Target, the autoproteolytic subunit of bacterial translesion DNA polymerase V: MKEDNHTRVNAIWGFEARTSLEVPLFTAGISAGFPSPADDFIDARLDLNEFLIAHPAATFFVRVEGTSMIEAGIHPGDILIVDRALEAKPGSIVIAVIDGEFTVKRFHCAGGRRLLLAENPRFSPIEITEGMNAEVWGVVSYVIHRV

Starting minibinder, 94 residues: EEEIEVTRKELVELLKGQQPVIALPFAKTLLRAVRRRGHHHHHHRRDVEFLEKLAEAIEKGELDAYAENFEDDDETIRVPRRLVEQARRVFPRR

Computed backbone of the complex, before any changes:
Amino acid sequence: MKEDNHTRVNAIWGFEARTSLEVPLFTAGISAGFPSPADDFIDARLDLNEFLIAHPAATFFVRVEGTSMIEAGIHPGDILIVDRALEAKPGSIVIAVIDGEFTVKRFHCAGGRRLLLAENPRFSPIEITEGMNAEVWGVVSYVIHRV
Amino acid sequence: EEEIEVTRKELVELLKGQQPVIALPFAKTLLRAVRRRGHHHHHHRRDVEFLEKLAEAIEKGELDAYAENFEDDDETIRVPRRLVEQARRVFPRR
Repeated sequence: MKEDNHTRVNAIWGFEARTSLEVPLFTAGISAGFPSPADDFIDARLDLNEFLIAHPAATFFVRVEGTSMIEAGIHPGDILIVDRALEAKPGSIVIAVIDGEFTVKRFHCAGGRRLLLAENPRFSPIEITEGMNAEVWGVVSYVIHRV
Repeated sequence: EEEIEVTRKELVELLKGQQPVIALPFAKTLLRAVRRRGHHHHHHRRDVEFLEKLAEAIEKGELDAYAENFEDDDETIRVPRRLVEQARRVFPRR
């Protein structure tokens, strides 16, 4: 039987703004049935760099593989936007470095303990301690999933 | 565990041009792995010192200058295959 693999990073890029693209944001057609002409809500323009990138110097993109985070909405081949300026909070999805491997985990705090969890009950939590080679590298702010 | 030999040049070039925050966790993990292997291995002290200076150079943003010392360096270091393969996957050649 094919087993879940830990979701891990297989490519990483820094942010560089080489192009500026503004696209229409359509919101009215989703609200069930009183569409205005597209011109009425297209007056707003969306700059994806401004929308997605809160801290350009601290932002990285990663492609992932593995299936252990599917229940968190992260699938093999997805691109994640990672912000190293954000503080991980309980429930954050993070990139963690565990024994030199960049992996995707859910961050948790329980009883003063900092934990890295897969979204797969077959995997044991990993505790971040002085003796473990595990640390939070950055917080995932967005998932880009191609359909 | 399973190890391969890579030249010091190859290892430095793998990390060259990467941002310190990306490269440093890898270098520190290599250093930890080599330290744990034990001082009874051939070239243990040399290899530890090399990796310590590598991590320091990355942290200070001086890896490009440090790398110049290894342009013709064919000396090898034994490192875990898993770590090198992880780095080759994450750090594509430029």

The site combined nonpolar target strand residues (Ile12, Phe60, Val97, Phe102, Trp137) with a polar border that included Asp99, Glu101 and Asn133. The binder met it mainly through helix 2, helix 5 and the C-terminal loop. All gains, losses and unchanged results here are computed estimates rather than measurements, as are the structures. Each candidate mutated the baseline, the best binder so far.

## Candidate 1

Gln86Glu + Arg89Leu replaced two partners of target Glu101: Gln86 hydrogen-bonded to its backbone, and Arg89 formed a salt bridge with it. The pair was predicted to weaken binding greatly. No reliable pose emerged, perhaps because attraction to Glu101 had become repulsion.

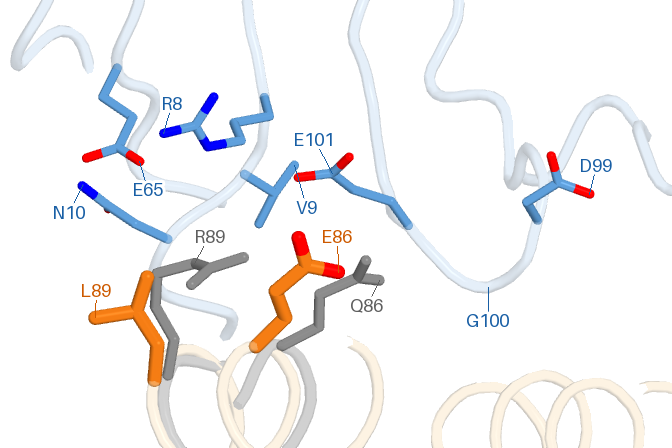
Gln86Glu + Arg89Leu overlaid on the baseline pose near target Asn10 and Glu101, with old side chains gray, new ones orange and target residues blue. Throughout, dashed lines are the polar contacts of just the one model drawn; the text goes by what most predictions agree on, which may be fewer bonds.

## Candidate 2

Pro25Arg + Arg32Ala changed helix 2, where Pro25 rested against target Val97 and Phe102, and Arg32 reached target Gly131 and Asn133. The modelled interaction got much weaker, and the binder's placement became uncertain. A long, charged arginine probably suited the nonpolar patch poorly, though losing Arg32 may also have mattered.

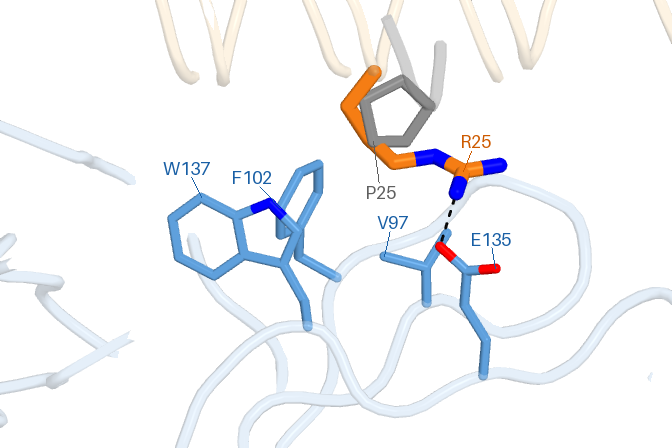
Pro25Arg beside target Val97 and Phe102.

## Candidate 3

Val21Trp + Arg89Asn enlarged a valine lying against target Phe60 and Arg84 and removed the charge paired with target Glu101. This candidate was far inferior by the score. It had no dependable pose, so crowding by tryptophan was only a possible explanation.

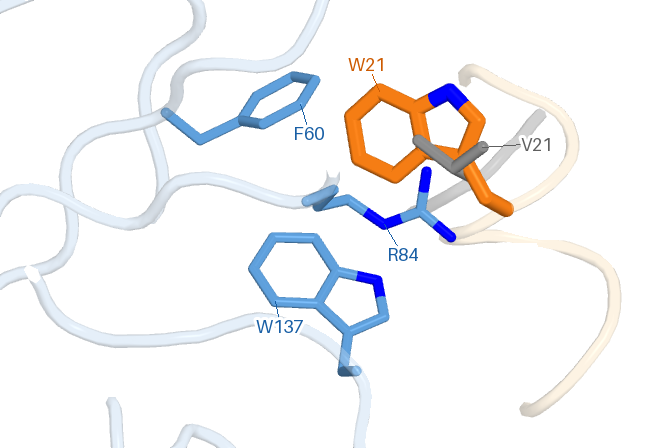
Val21Trp with target Phe60, Arg84 and Trp137.

## Candidate 4

Leu83Arg + Arg89Asn altered a leucine grazing target Asp99 and Gly100, along with the arginine bridged to target Glu101. Binding was predicted to weaken, and the new contacts could not be assigned. A positive charge at 83 apparently did not compensate for the one removed at 89.

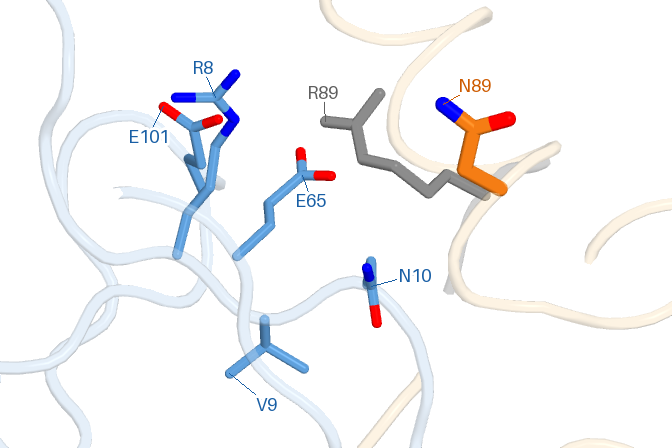
Arg89Asn near target Arg8, Asn10 and Glu101.

## Candidate 5

Pro25Asp + Leu83Ala replaced the proline on target Val97 and Phe102 and shortened the leucine near target Asp99. The modelled interaction got far weaker, with no trustworthy pose. Burying a carboxylate against nonpolar side chains is costly and could have contributed.

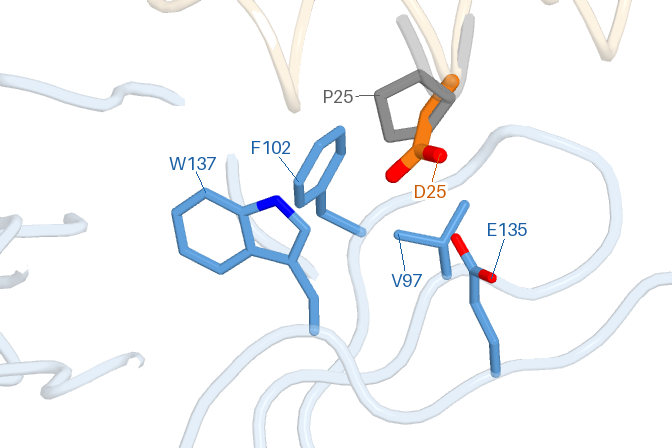
Pro25Asp overlaid on the baseline pose by target Val97 and Phe102.

## Candidate 6

Gln19Met + Val21Tyr changed two residues that leaned on target Phe60. Together they were predicted to weaken binding sharply. The complex could not be modelled reliably, but this second loss with an aromatic at 21 suggested limited room there.

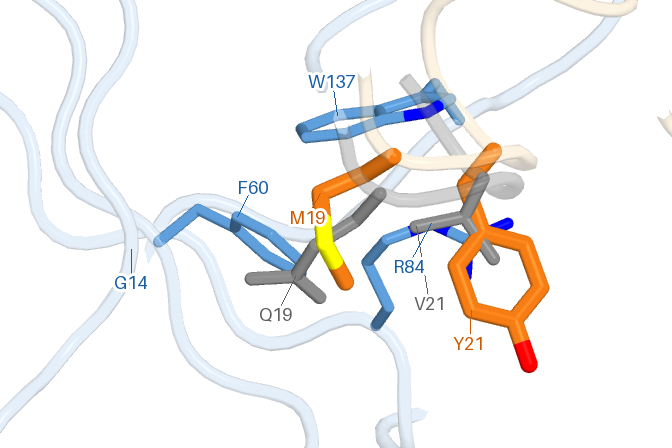
Gln19Met + Val21Tyr around target Phe60, Arg84 and Trp137.

## Candidate 7

In Ile22Leu + Arg32Glu, the old isoleucine touched target Ile12 and Phe60, and the arginine hydrogen-bonded to the backbone of target Gly131. The result was inferior by the score, and its pose was unclear. Leucine branches differently and glutamate cannot donate that hydrogen bond, so either could have been responsible.

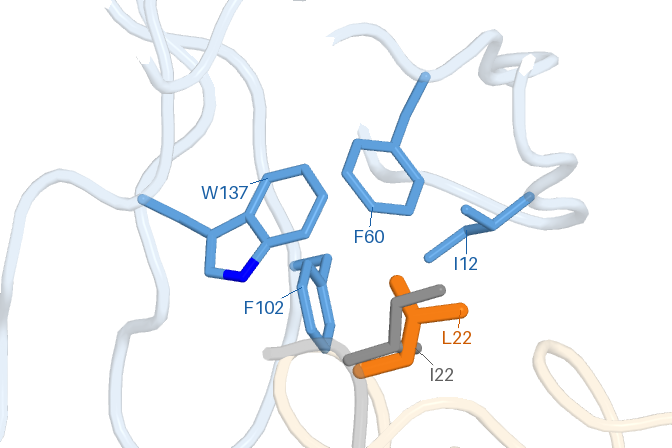
Ile22Leu among target Ile12, Phe60 and Phe102.

## Candidate 8

Gln19Gly + Arg89Asn removed a side chain touching target Phe60 and shortened the partner of target Asn10 and Glu101. The modelled interaction got weaker. In a shifted pose, Gly19 made no lasting contact and Asn89 only brushed Asn10. Binder Val90 gained contact with Asn10 and a backbone hydrogen bond to target Ile12, seemingly too little to offset the losses.

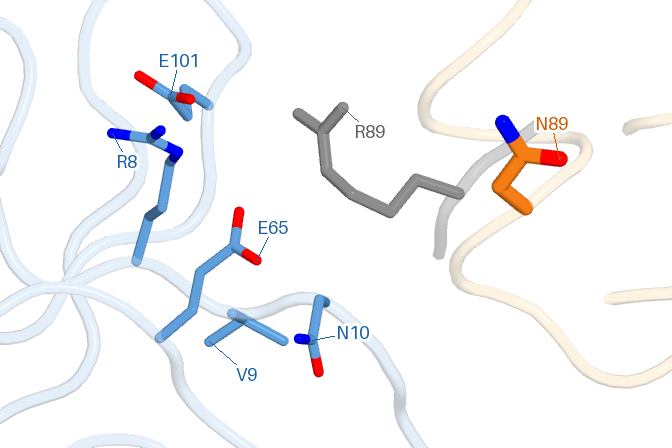
Arg89Asn beside target Asn10 and Glu101.

## Candidate 9

Ile22Glu + Pro25Leu changed the residues covering target Ile12, Phe60, Val97 and Phe102. By the score it was greatly inferior, and no convincing pose was found. Charge on this nonpolar surface, extra bulk at 25, or both may have disrupted the fit.

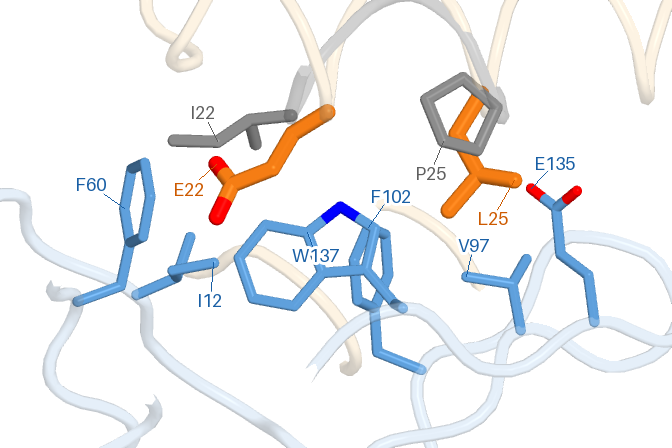
Ile22Glu + Pro25Leu overlaid on the baseline pose near target Ile12, Phe60, Val97 and Phe102.

## Candidate 10

Phe26Arg + Val84Ile changed residues in helices 2 and 5, neither in steady contact with the target. The pair was predicted to strengthen binding and became the baseline.

Arg26 only grazed target Phe102 and Ile84 stayed out of contact, but the pose shifted. Binder Ile22 moved from target Phe60 to Phe102, and binder Thr29 gained packing and a backbone hydrogen bond with target Asn133. Binder Gln19 lost target Phe60, and binder Arg82 lost its bond to target Asp99. The benefit was probably indirect, through reseating of helix 2, and could not be assigned to either mutation.

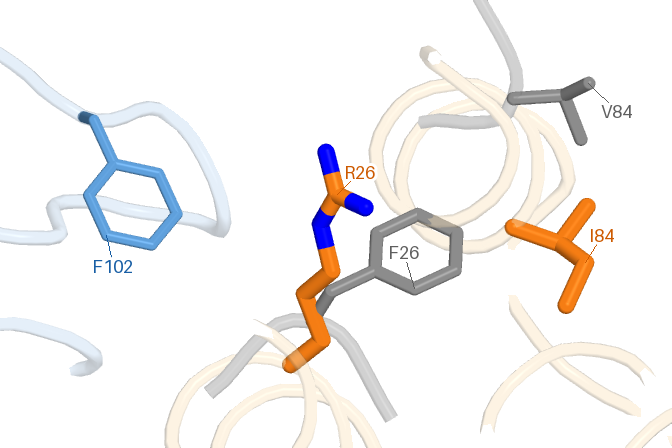
Phe26Arg + Val84Ile with target Phe102.

## Candidate 11

Ala33Ile + Leu83Phe enlarged an alanine skimming target Asn133 and a leucine now resting on target Asp99. The modelled interaction got much weaker. Ile33 pressed against Asn133, while Phe83 made only faint contact. Although binder Arg26 engaged target Gly100, binder Thr29 lost its packing there and its backbone bond to Asn133. The added bulk may have unsettled this polar border.

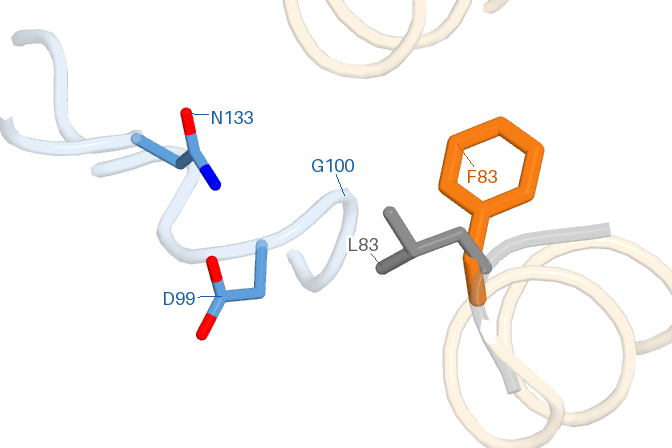
Leu83Phe near target Asp99 and Gly100.

## Candidate 12

Pro25Ala + Arg93Glu trimmed the proline on target Val97 and Phe102 and reversed a charge lightly touching target Trp13. It proved inferior by the score. Ala25 kept only Phe102, Glu93 had no steady contact, and binder Val21 lost target Arg84 and its backbone bond to target Trp137. New hydrogen bonds to target Gly131 and Asp99 apparently could not make up for a looser nonpolar centre.

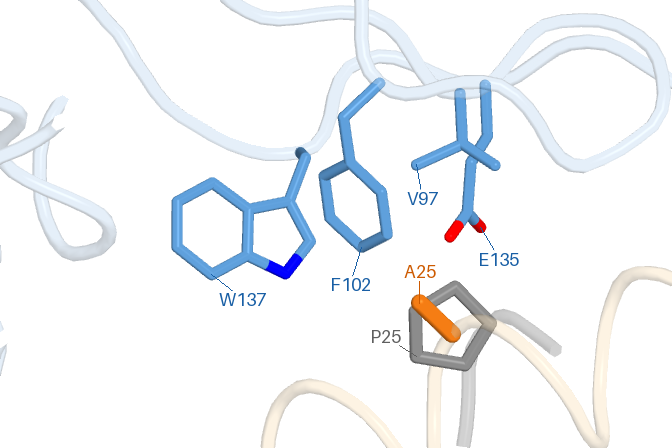
Pro25Ala facing target Val97, Phe102 and Trp137.

## Candidate 13

Val21Pro + Ile22Thr replaced the valine against target Phe60, Arg84 and Trp137 and the isoleucine against target Ile12 and Phe102. These were predicted to weaken binding substantially. Pro21 kept the valine's contacts, whereas Thr22 exchanged Ile12 for Trp137. Further along, binder Thr29 lost contacts with target Asn133, and binder Arg32 its salt bridge to target Glu135. A smaller, more polar residue at 22 or a stiffer backbone at 21 may have disturbed the helix.

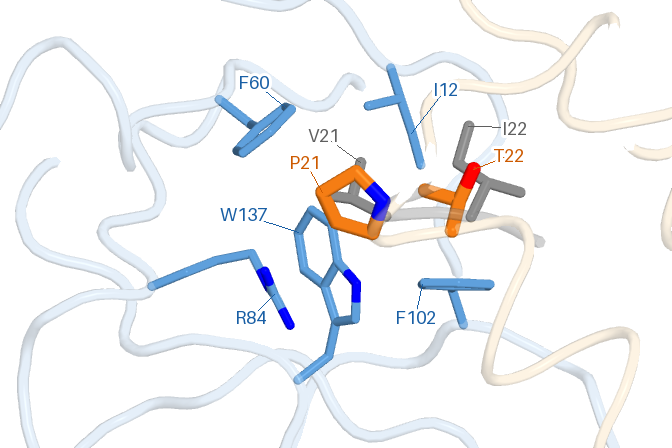
Val21Pro + Ile22Thr among target Ile12, Phe60, Phe102 and Trp137.

## Candidate 14

Arg89Thr + Arg94Gln removed two loop charges, one paired with target Glu101 and one just reaching target Trp13. The candidate was far inferior by the score. Gln94 settled against Trp13, but Thr89 made no steady contact and binder Thr29 lost contacts with target Asn133. The missing salt bridge plausibly contributed, consistent with the other replacements at 89.

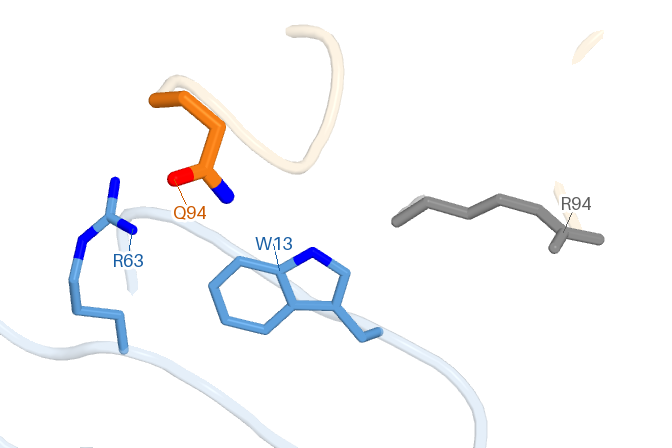
Arg94Gln near target Trp13 and Arg63, with the baseline binder overlaid on the new pose.

## Candidate 15

Lys28Arg + Arg32Gly changed two residues facing target Asn133 and Glu135. Lys28 scarcely reached them, while Arg32 hydrogen-bonded to the first and formed a salt bridge with the second. The modelled interaction got stronger, and both mutations joined the baseline.

Arg28 took over the salt bridge, Gly32 only brushed Asn133, and binder Arg36 now hydrogen-bonded to that residue. Arginine reaches further than lysine, and glycine may have cleared room for its neighbours, although neither mutation was tested alone.

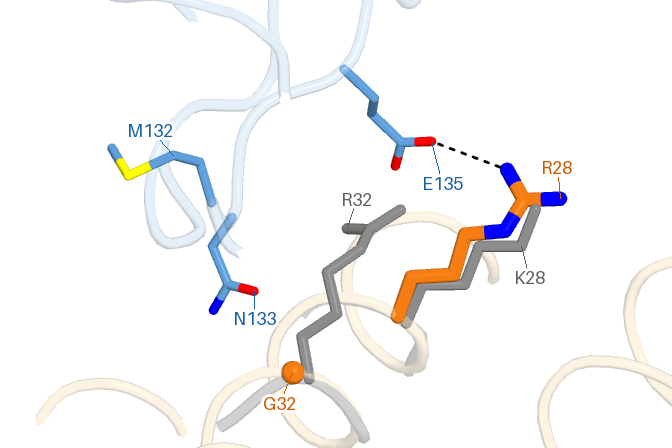
Lys28Arg + Arg32Gly beside target Met132, Asn133 and Glu135.

## Candidate 16

Glu1Met + Glu49Arg replaced acidic residues at the N-terminus and in helix 3, both lacking steady target contacts. Binding was predicted to weaken greatly, and the pose became uncertain. The contacts did not explain this.

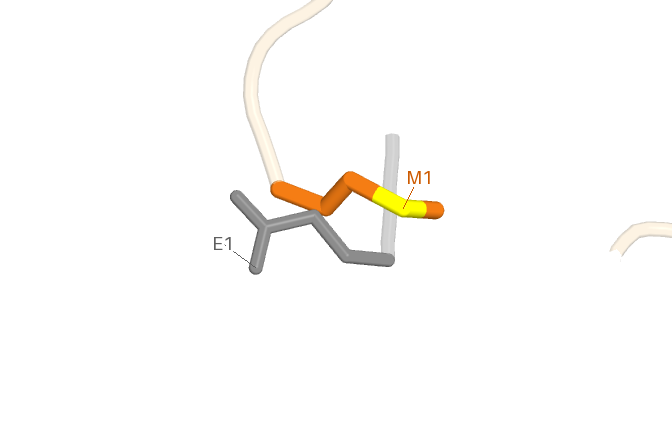
Glu1Met, with no target residue close enough to draw.

## Candidate 17

In Arg82Gln + Phe91Met, the arginine had regained its hydrogen bond to the backbone of target Asp99, and the phenylalanine nestled among target Val9, Asn10, Ala11, Ile12 and Phe102. The modelled interaction got far weaker, leaving no reliable pose. Flexible methionine may have filled the ring's space poorly, and glutamine may have fallen short of Asp99.

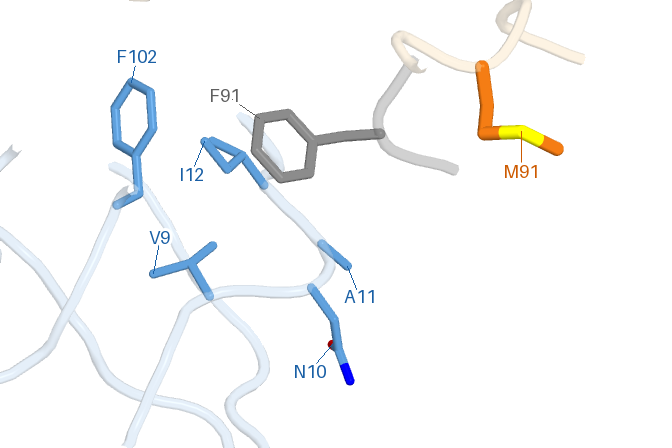
Phe91Met overlaid on the baseline pose by target Val9, Asn10, Ala11, Ile12 and Phe102.

## Resulting design

The best design was candidate 15, carrying Phe26Arg + Lys28Arg + Arg32Gly + Val84Ile: EEEIEVTRKELVELLKGQQPVIALPRARTLLGAVRRRGHHHHHHRRDVEFLEKLAEAIEKGELDAYAENFEDDDETIRVPRRLIEQARRVFPRR

It was far superior to the start by the score, with a confidently predicted interface.

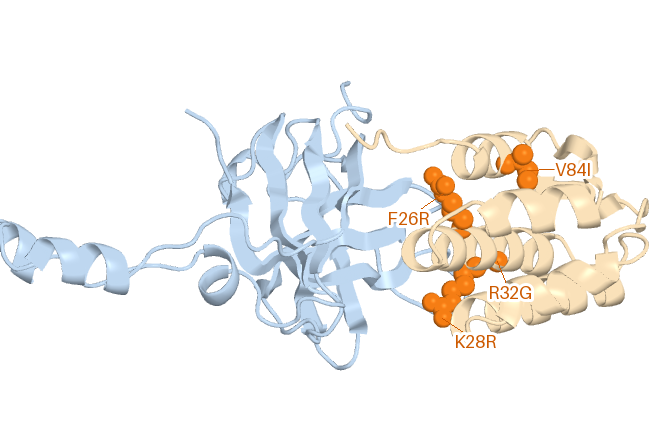
The final complex, with the target pale blue, the binder pale orange and mutated side chains as orange spheres.

## What this target wants

The predictions favor compact nonpolar residues on binder helix 2: Val21 against target Phe60, Arg84 and Trp137, Ile22 against target Ile12 and Phe102, and Pro25 against target Val97 and Phe102. In the binder's C-terminal loop, they favor an aromatic Phe91 along target residues 9 to 12.

At the polar border, they favor hydrogen bonding and positive charge, with binder Arg28 meeting target Glu135, binder Thr29 and Arg36 meeting target Asn133, and binder Arg82 reaching the backbone of target Asp99. Binder Arg89 also seems worth keeping, since every candidate replacing it lost ground, although its salt bridge was not among the final contacts.

Because all mutations came in pairs, these preferences are inferences. Within that limit, the predictions argue against large aromatics at binder position 21, polar or charged residues at 22, replacing Pro25, and added bulk at 33 and 83.